# Reading the interface between a minibinder and Pleurotolysin A

The target is Pleurotolysin A from Coccidioides, possibly a single domain of it: MGYQQWVIVKITNSTNKALKIANLRLMYGKIHREGNKDEEISADDVDSTEIAPNATYTLCTCGRSDSPSGAEVALQLMQEQAAVCTLYWDCPWGSKTNNFEVQDRNKQYVVSAEGWVREGGALGTAEVEVFKKG

The starting binder is a helical protein of 92 residues: QPNLTQEEREELAFARFLREFQRQRGGSPPDKAAIEEKLVNLLANIKDPERREEFMEFFLEFVANNPEQVILTPEEAEEVLREAAERVRRLQ

The predicted pose of the binder on its target:
Amino acid sequence: MGYQQWVIVKITNSTNKALKIANLRLMYGKIHREGNKDEEISADDVDSTEIAPNATYTLCTCGRSDSPSGAEVALQLMQEQAAVCTLYWDCPWGSKTNNFEVQDRNKQYVVSAEGWVREGGALGTAEVEVFKKG
Amino acid sequence: QPNLTQEEREELAFARFLREFQRQRGGSPPDKAAIEEKLVNLLANIKDPERREEFMEFFLEFVANNPEQVILTPEEAEEVLREAAERVRRLQ
Repeated sequence: MGYQQWVIVKITNSTNKALKIANLRLMYGKIHREGNKDEEISADDVDSTEIAPNATYTLCTCGRSDSPSGAEVALQLMQEQAAVCTLYWDCPWGSKTNNFEVQDRNKQYVVSAEGWVREGGALGTAEVEVFKKG
Repeated sequence: QPNLTQEEREELAFARFLREFQRQRGGSPPDKAAIEEKLVNLLANIKDPERREEFMEFFLEFVANNPEQVILTPEEAEEVLREAAERVRRLQ
């Protein structure tokens, strides 16, 4: 497809309890089915998704074909009653600089993000992994 | 990784270190000397002493809470960490 602004986020839960996606905000763009950018998935269907221990959840986002938009998304990762972090990404239309951030880090957790691309085309695939202290 | 902040680079390096223990179950986990060398390299690249202490504490609790995935006992982890921290102090 002709969607040039895209971001795939793979979240691996390397803890022994479920992680939950919360407070998902789709500021620009859309969420879509893996492998099919034309099949939109609602943000409400993704919000509150639980990621089982030792599982990987894949969240696919891209710009919209009917407007000059990129993909800009924020979501919170939660575990039980604790906020783990906020994941934020921006793959803007027209700009050549992408951003992927892990914000609001909880010191009981280690969260890595790698593989994403700051300059040039799409942000690509960000590999996120979550570890817990105790 | 050239676009990461210092904090992001430190977190990534630590996650990669921890990942070795989570993903080596059933294989040949690193021996104690190899773990010490990785800790020296990791800690030497963390300039902030408070953050260095945070990672050291994290490692000890991680070992204590994941007995099936780590070849070290908590006591061995304390020894390895103490040796690594001392080596890093001498480098500074």

The site lies across several target strands and their adjoining loops. The target's hydrophobic V110 and F131 are accompanied by basic R105, K107 and K133 and acidic E114 and E129, and the binder meets them with its first and third helices. All structures and binding effects here come from computation, not measurement. Each variant is built on the baseline, the best design so far, and compared with it.

## 1. Positions 19 and 57

Do R to P at position 19 and E to A at position 57 disrupt the binder's association with the target? Yes, association is predicted to be severely disrupted, so the starting design remains the baseline.

The variant cannot be placed reliably on the target. In the baseline, binder R19 hydrogen-bonds to target S112 and forms salt bridges with target E114 and E129, while binder E57 pairs with target K133. Both charges disappear, and proline may also distort the first helix, so either mutation could be responsible.

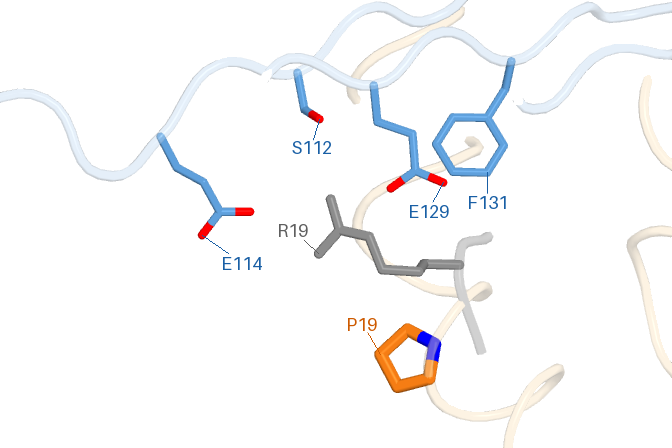
R to P at position 19, overlaid on the earlier pose, with the old side chain gray, the new one orange, and target S112, E114, E129 and F131 blue. Only one of the repeated predictions is pictured each time, with dashes for its possible hydrogen bonds; the description keeps to bonds found in a majority of the models.

## 2. Positions 18 and 62

Do L to H at position 18 and F to L at position 62 leave binding intact? No, they greatly impair predicted binding and are dropped.

No dependable arrangement of the complex emerges. Binder L18 ordinarily rests against target V110 and F131, a greasy surface that probably suits polar histidine poorly. Binder F62 only grazes the target, but its replacement may contribute too.

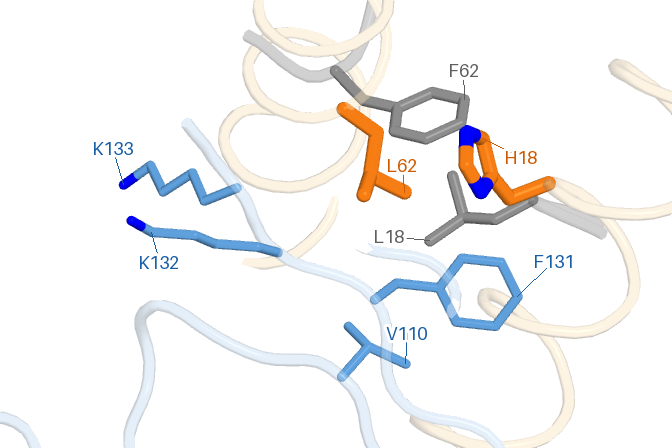
L to H at position 18 and F to L at position 62, overlaid on the earlier pose beside target V110, F131, K132 and K133.

## 3. Position 61

Does E to Q at position 61 favour binding or disfavour it? Neither, it seems from the prediction, and the baseline stands.

Glutamine lies against target K133 just as glutamate does. The two have similar shapes, which suggests that the charge is dispensable in this setting.

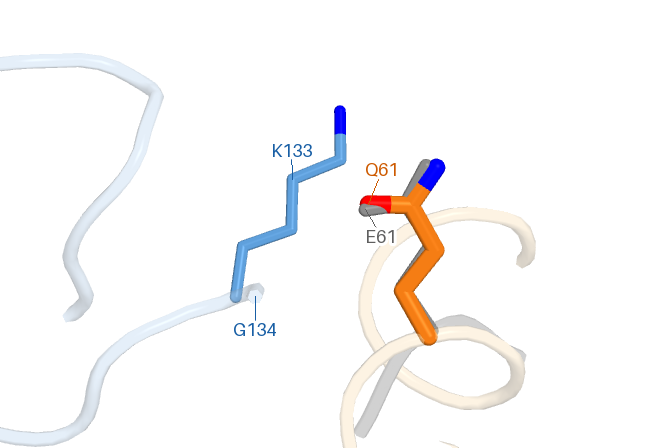
E to Q at position 61, with target K133 and G134.

## 4. Position 3

Does N to G at position 3 make this binder a better binder? No, it is predicted to be much the same, and N3 stays.

The asparagine's contact with target R118 gives way to hydrogen bonds from the backbone of binder G3 and P2. These may compensate, or this end of the binder may matter little.

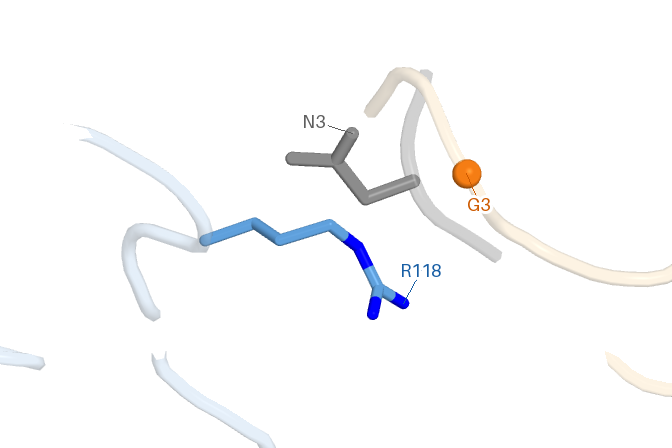
N to G at position 3, with target R118.

## 5. Positions 11 and 22

Do E to Q at position 11 and Q to R at position 22 disrupt association? No, modelled association is promoted, and this variant becomes the baseline.

Binder Q11 replaces a salt bridge to target R105 with a hydrogen bond, while keeping the contact with target V110 and the hydrogen bond to the backbone of target V111. At position 22, glutamine's contact with target F131 gives way to hydrogen bonds from the longer arginine to target S14 and N54. These may outweigh the loss of contact between target S112 and binder A15 and R19, though neither mutation is tested alone.

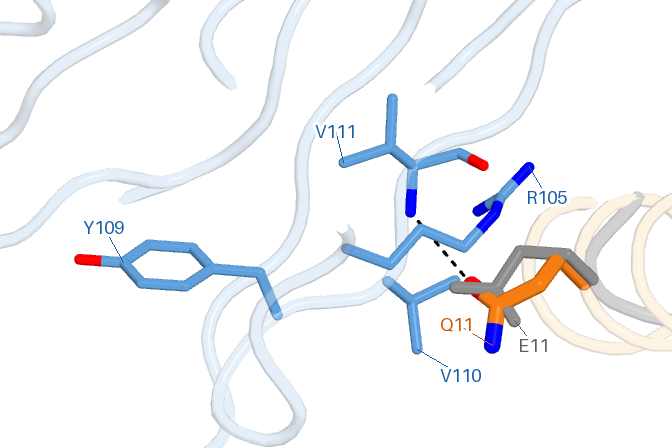
E to Q at position 11, with target R105, Y109, V110 and V111.

## 6. Positions 11 and 65

Do Q to D at position 11 and N to T at position 65 leave binding intact? No, they are predicted to impair it, and neither is kept.

Binder D11 forms a salt bridge with target R105 but loses target V110 and the V111 backbone, both of which glutamate and glutamine reach. Aspartate is probably too short. Binder R51 also ends up near the like charge of target R105. Binder T65 still touches target G134, although it cannot be cleared of blame.

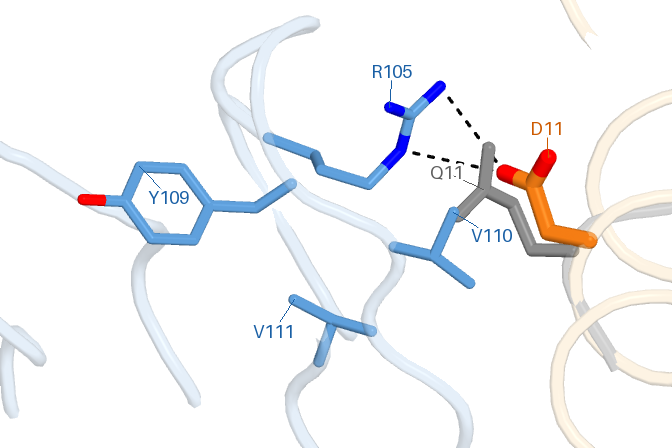
Q to D at position 11, with target R105, Y109, V110 and V111.

## 7. Positions 18, 54 and 57

Do L to Y at position 18, E to W at position 54 and E to K at position 57 favour binding or disfavour it? They strongly disfavour it in the prediction, so the baseline holds.

With no trustworthy model of this complex, we must reason from the old contacts. Tyrosine may crowd target V110 and F131, tryptophan cannot keep the salt bridge to target K107, and lysine would bring positive charge up to target K133. Their effects cannot be separated.

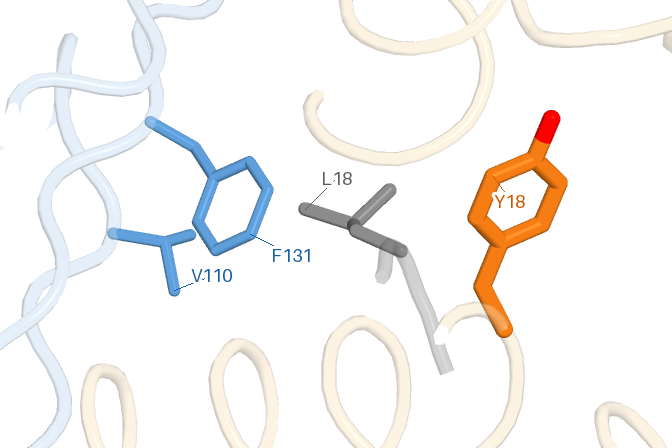
L to Y at position 18, overlaid on the earlier pose beside target V110 and F131.

## 8. Position 12

Does L to A at position 12 make this a better binder? Yes, it is predicted to, and A12 joins the baseline.

Alanine still touches target E114, and binder R22 gains a hydrogen bond to the backbone of target S14. Perhaps removing hydrophobic bulk beside a charged residue lets the first helix settle more comfortably.

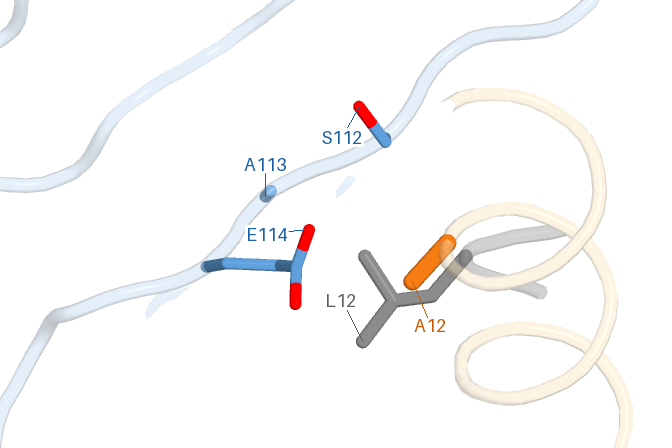
L to A at position 12, with target S112, A113 and E114.

## 9. Position 15

Does A to L at position 15 disrupt association? Yes, computed association is badly disrupted, and alanine stays.

Binder A15 sets its methyl group against target F131, whereas the leucine variant finds no convincing placement. Leucine ordinarily suits an aromatic neighbour, so the likely trouble is a lack of room beneath the helix.

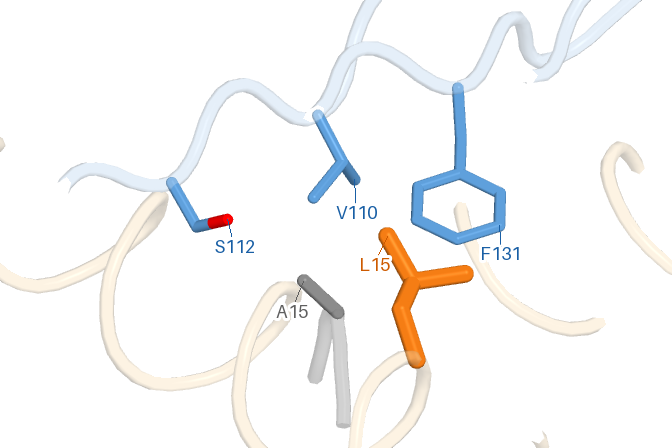
A to L at position 15, overlaid on the earlier pose beside target V110, S112 and F131.

## 10. Positions 4 and 67

Do L to R at position 4 and P to A at position 67 leave binding intact? Yes, predicted binding is essentially untouched, and the baseline is unchanged.

Binder L4 touches target W116, while arginine finds no lasting partner in this variant. Loop position 67 has none before or after. Binder E7 remains against target R105 but loses its salt bridge, and binder R19 adds close contact with target E129. These shifts may roughly cancel.

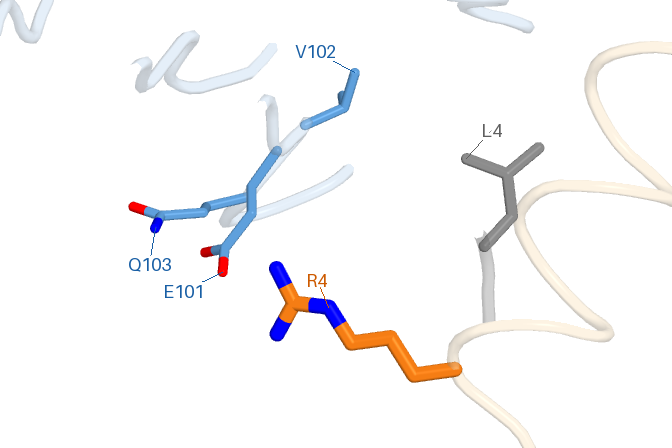
L to R at position 4, with the old binder overlaid on the new pose beside target E101, V102 and Q103.

## 11. Position 7

Does E to K at position 7 favour binding or disfavour it? It heavily disfavours predicted binding and is discarded.

In the baseline, binder E7 forms a salt bridge with target R105. The variant's placement is uncertain, but reversing the charge plausibly turns attraction into repulsion. That would explain why it costs far more than merely losing the bridge in the previous variant.

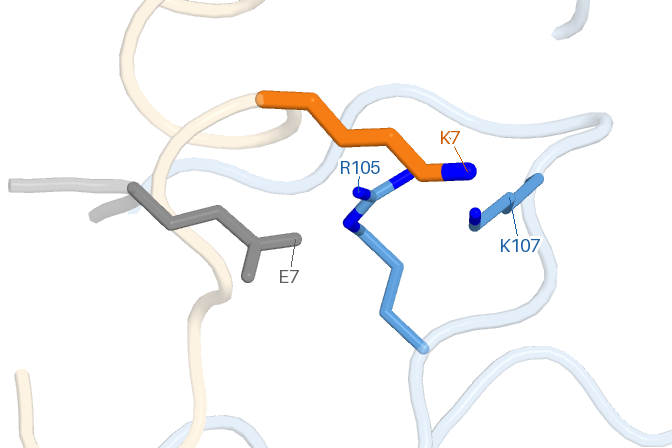
E to K at position 7, overlaid on the earlier pose beside target R105 and K107.

## 12. Positions 15, 61 and 65

Do A to Y at position 15, E to Y at position 61 and N to W at position 65 make a better binder? No, a far worse one by prediction, and none is carried forward.

No reliable complex is found. Tyrosine at 15 probably crowds target F131, as leucine may. The other mutations remove the side chains that, in this baseline, form a salt bridge with target K133 (binder E61) and a hydrogen bond to its backbone (binder N65), so the damage may be shared.

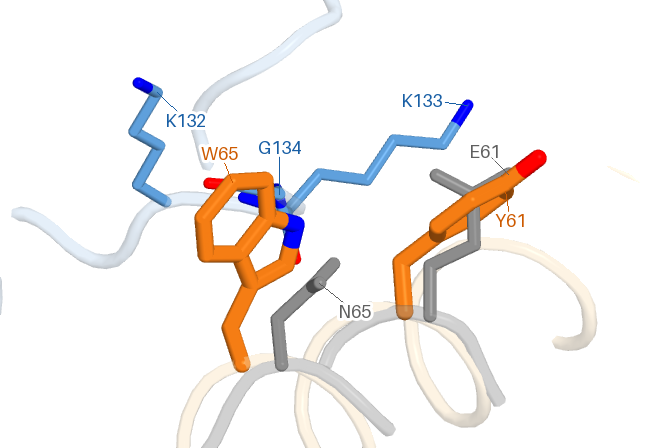
N to W at position 65 and E to Y at position 61, overlaid on the earlier pose beside target K132, K133 and G134.

## 13. Position 12

Does A to H at position 12 disrupt association? Yes, association is predicted to suffer, so A12 remains.

Histidine touches target S112, A113 and E114 and hydrogen-bonds to the A113 backbone, but binder R22 loses a contact it has with target F131 in the baseline. Since both leucine and histidine fare worse than alanine, small size seems more valuable here than extra contacts.

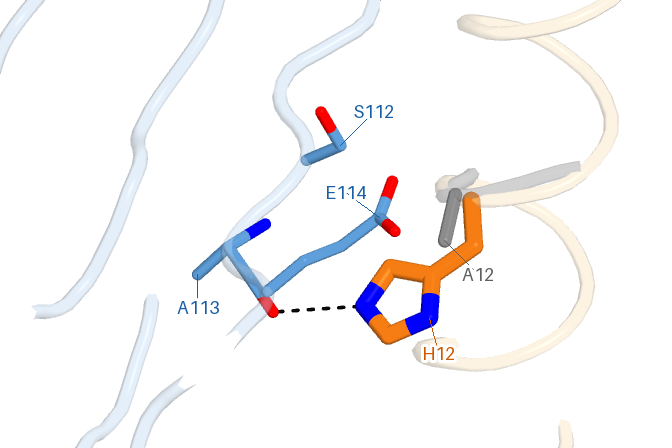
A to H at position 12, with target S112, A113 and E114.

## 14. Position 58

Does F to W at position 58 leave binding intact? Yes, modelled binding is about the same, and the baseline keeps F58.

From the third helix, either ring nestles among target Y109, V110, F131, K132 and K133. Tryptophan adds contact with target Q108 and a hydrogen bond to the backbone of target K107. Possibly offsetting this, binder E57 loses target K133, and binder F62 shifts from target F131 to K133.

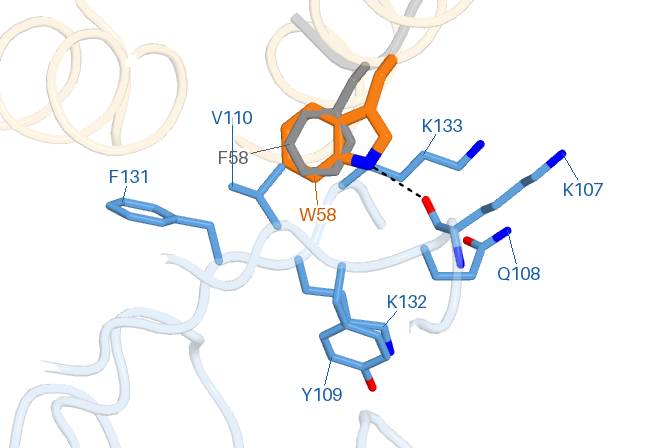
F to W at position 58, with target K107 to V110 and F131 to K133.

## 15. Positions 54 and 61

Do E to V at position 54 and E to I at position 61 favour binding or disfavour it? They are predicted to disfavour it sharply, and both glutamates stay.

Binder V54 loses the salt bridge to target K107 and finds no steady substitute. Binder I61 touches target K133 but cannot pair with its charge. The earlier tolerance of glutamine at 61 casts suspicion on position 54, although isoleucine is a harsher change and the losses may compound.

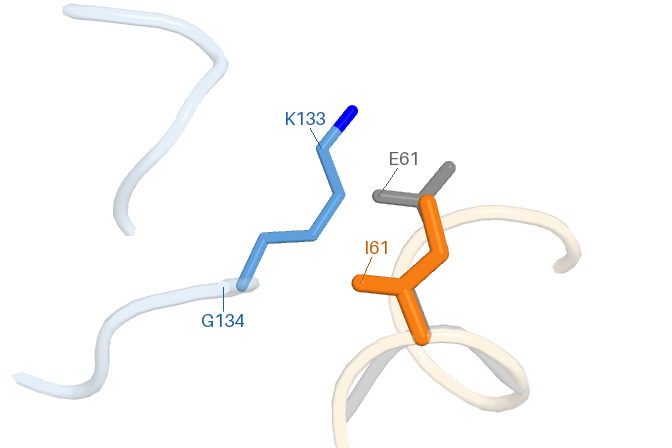
E to I at position 61, with target K133 and G134.

## 16. Positions 4, 21 and 46

Do L to R at position 4, F to L at position 21 and I to A at position 46 make a better binder? Yes, in the prediction they do, and all three enter the baseline.

Binder position 4 exchanges its contact with target W116 for a salt bridge to target E101. Binder E54 switches its bridge from target K107 to R105, while binder E61 loses its bridge to target K133 and binder R22 its bond to the backbone of target S14.

It is tempting to credit R4, but that mutation brings neither bridge nor gain in variant 10. Positions 21 and 46 make no sustained contact with the target and may alter how the helices sit, so the gain belongs to the combination.

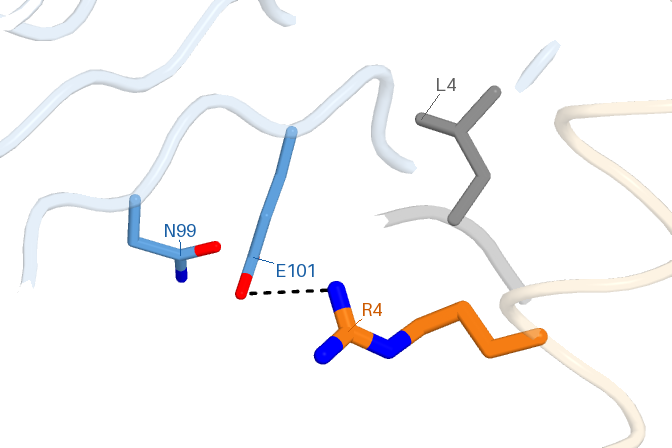
L to R at position 4, with the old binder overlaid on the new pose beside target N99 and E101.

## 17. Positions 8, 14 and 90

Do E to D at position 8, F to M at position 14 and R to A at position 90 disrupt association? No, predicted association is essentially unaffected, and the baseline stands.

Binder E8 only brushes target F100, whereas D8 forms a salt bridge with target R105. Binder E54 moves its own bridge from there back to target K107, and the reshuffle brings no evident gain. Methionine covers target V110 as phenylalanine does, and position 90 has no stable target contact either way.

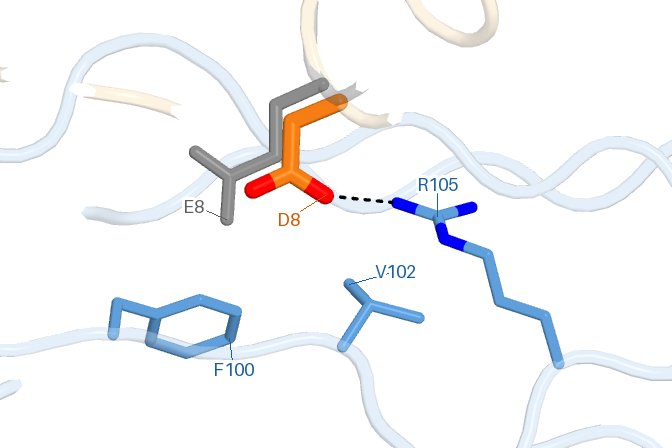
E to D at position 8, with target F100, V102 and R105.

## 18. Position 40

Does V to A at position 40 leave binding intact? Yes, computed binding hardly changes, and V40 is retained.

Neither side chain engages the target from this spot in the second helix, and the binder apparently tolerates the smaller one.

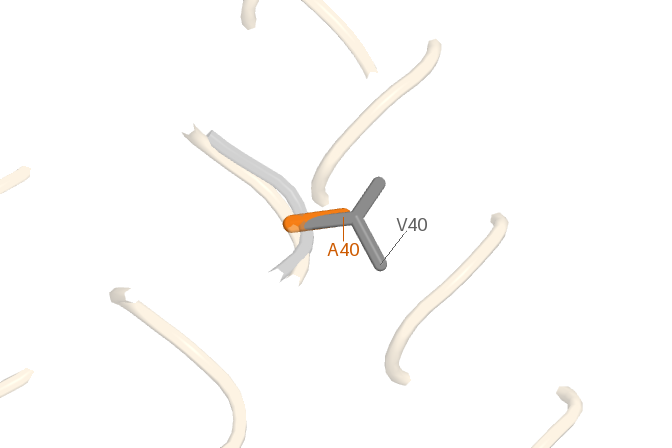
V to A at position 40, with no target residue near enough to be drawn.

## What does this target want from a binder?

The best design overall is variant 16, predicted with a confidently modelled interface to bind far better than the start. Its new residues are R4, Q11, A12, L21, R22 and A46: QPNRTQEEREQAAFARFLRELRRQRGGSPPDKAAIEEKLVNLLANAKDPERREEFMEFFLEFVANNPEQVILTPEEAEEVLREAAERVRRLQ

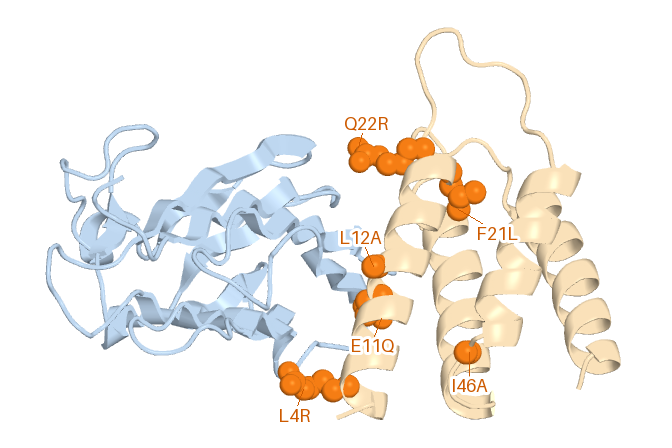
The final complex, with the target pale blue, the binder pale orange and the side chains that differ from the start as orange spheres.

The predictions favour a hydrophobic centre over target V110 and F131. The binder supplies leucine at 18, an aromatic ring at 58, where phenylalanine and tryptophan both serve, and phenylalanine or apparently methionine at 14. Alanine is preferred at 12 and especially at 15.

Around that centre they favour matched polar groups: acids at binder positions 7 and 54 for target R105 and K107, an acid at 57 and glutamate or glutamine at 61 for target K133, and arginines at 16 and 19 for target E114 and E129. Position 11 seems to need a polar side chain long enough to reach the backbone of target V111. Binder R22 reaches target S14 and N54, and binder R4 reaches target E101, though neither, like several of these pairings, is tested alone.

The predictions argue against bulk at 12 or 15 and positive charge at 7. Less certainly, because the mutations come in groups, they argue against proline at 19, histidine or tyrosine at 18, aspartate at 11, and stripping several acids from the third helix.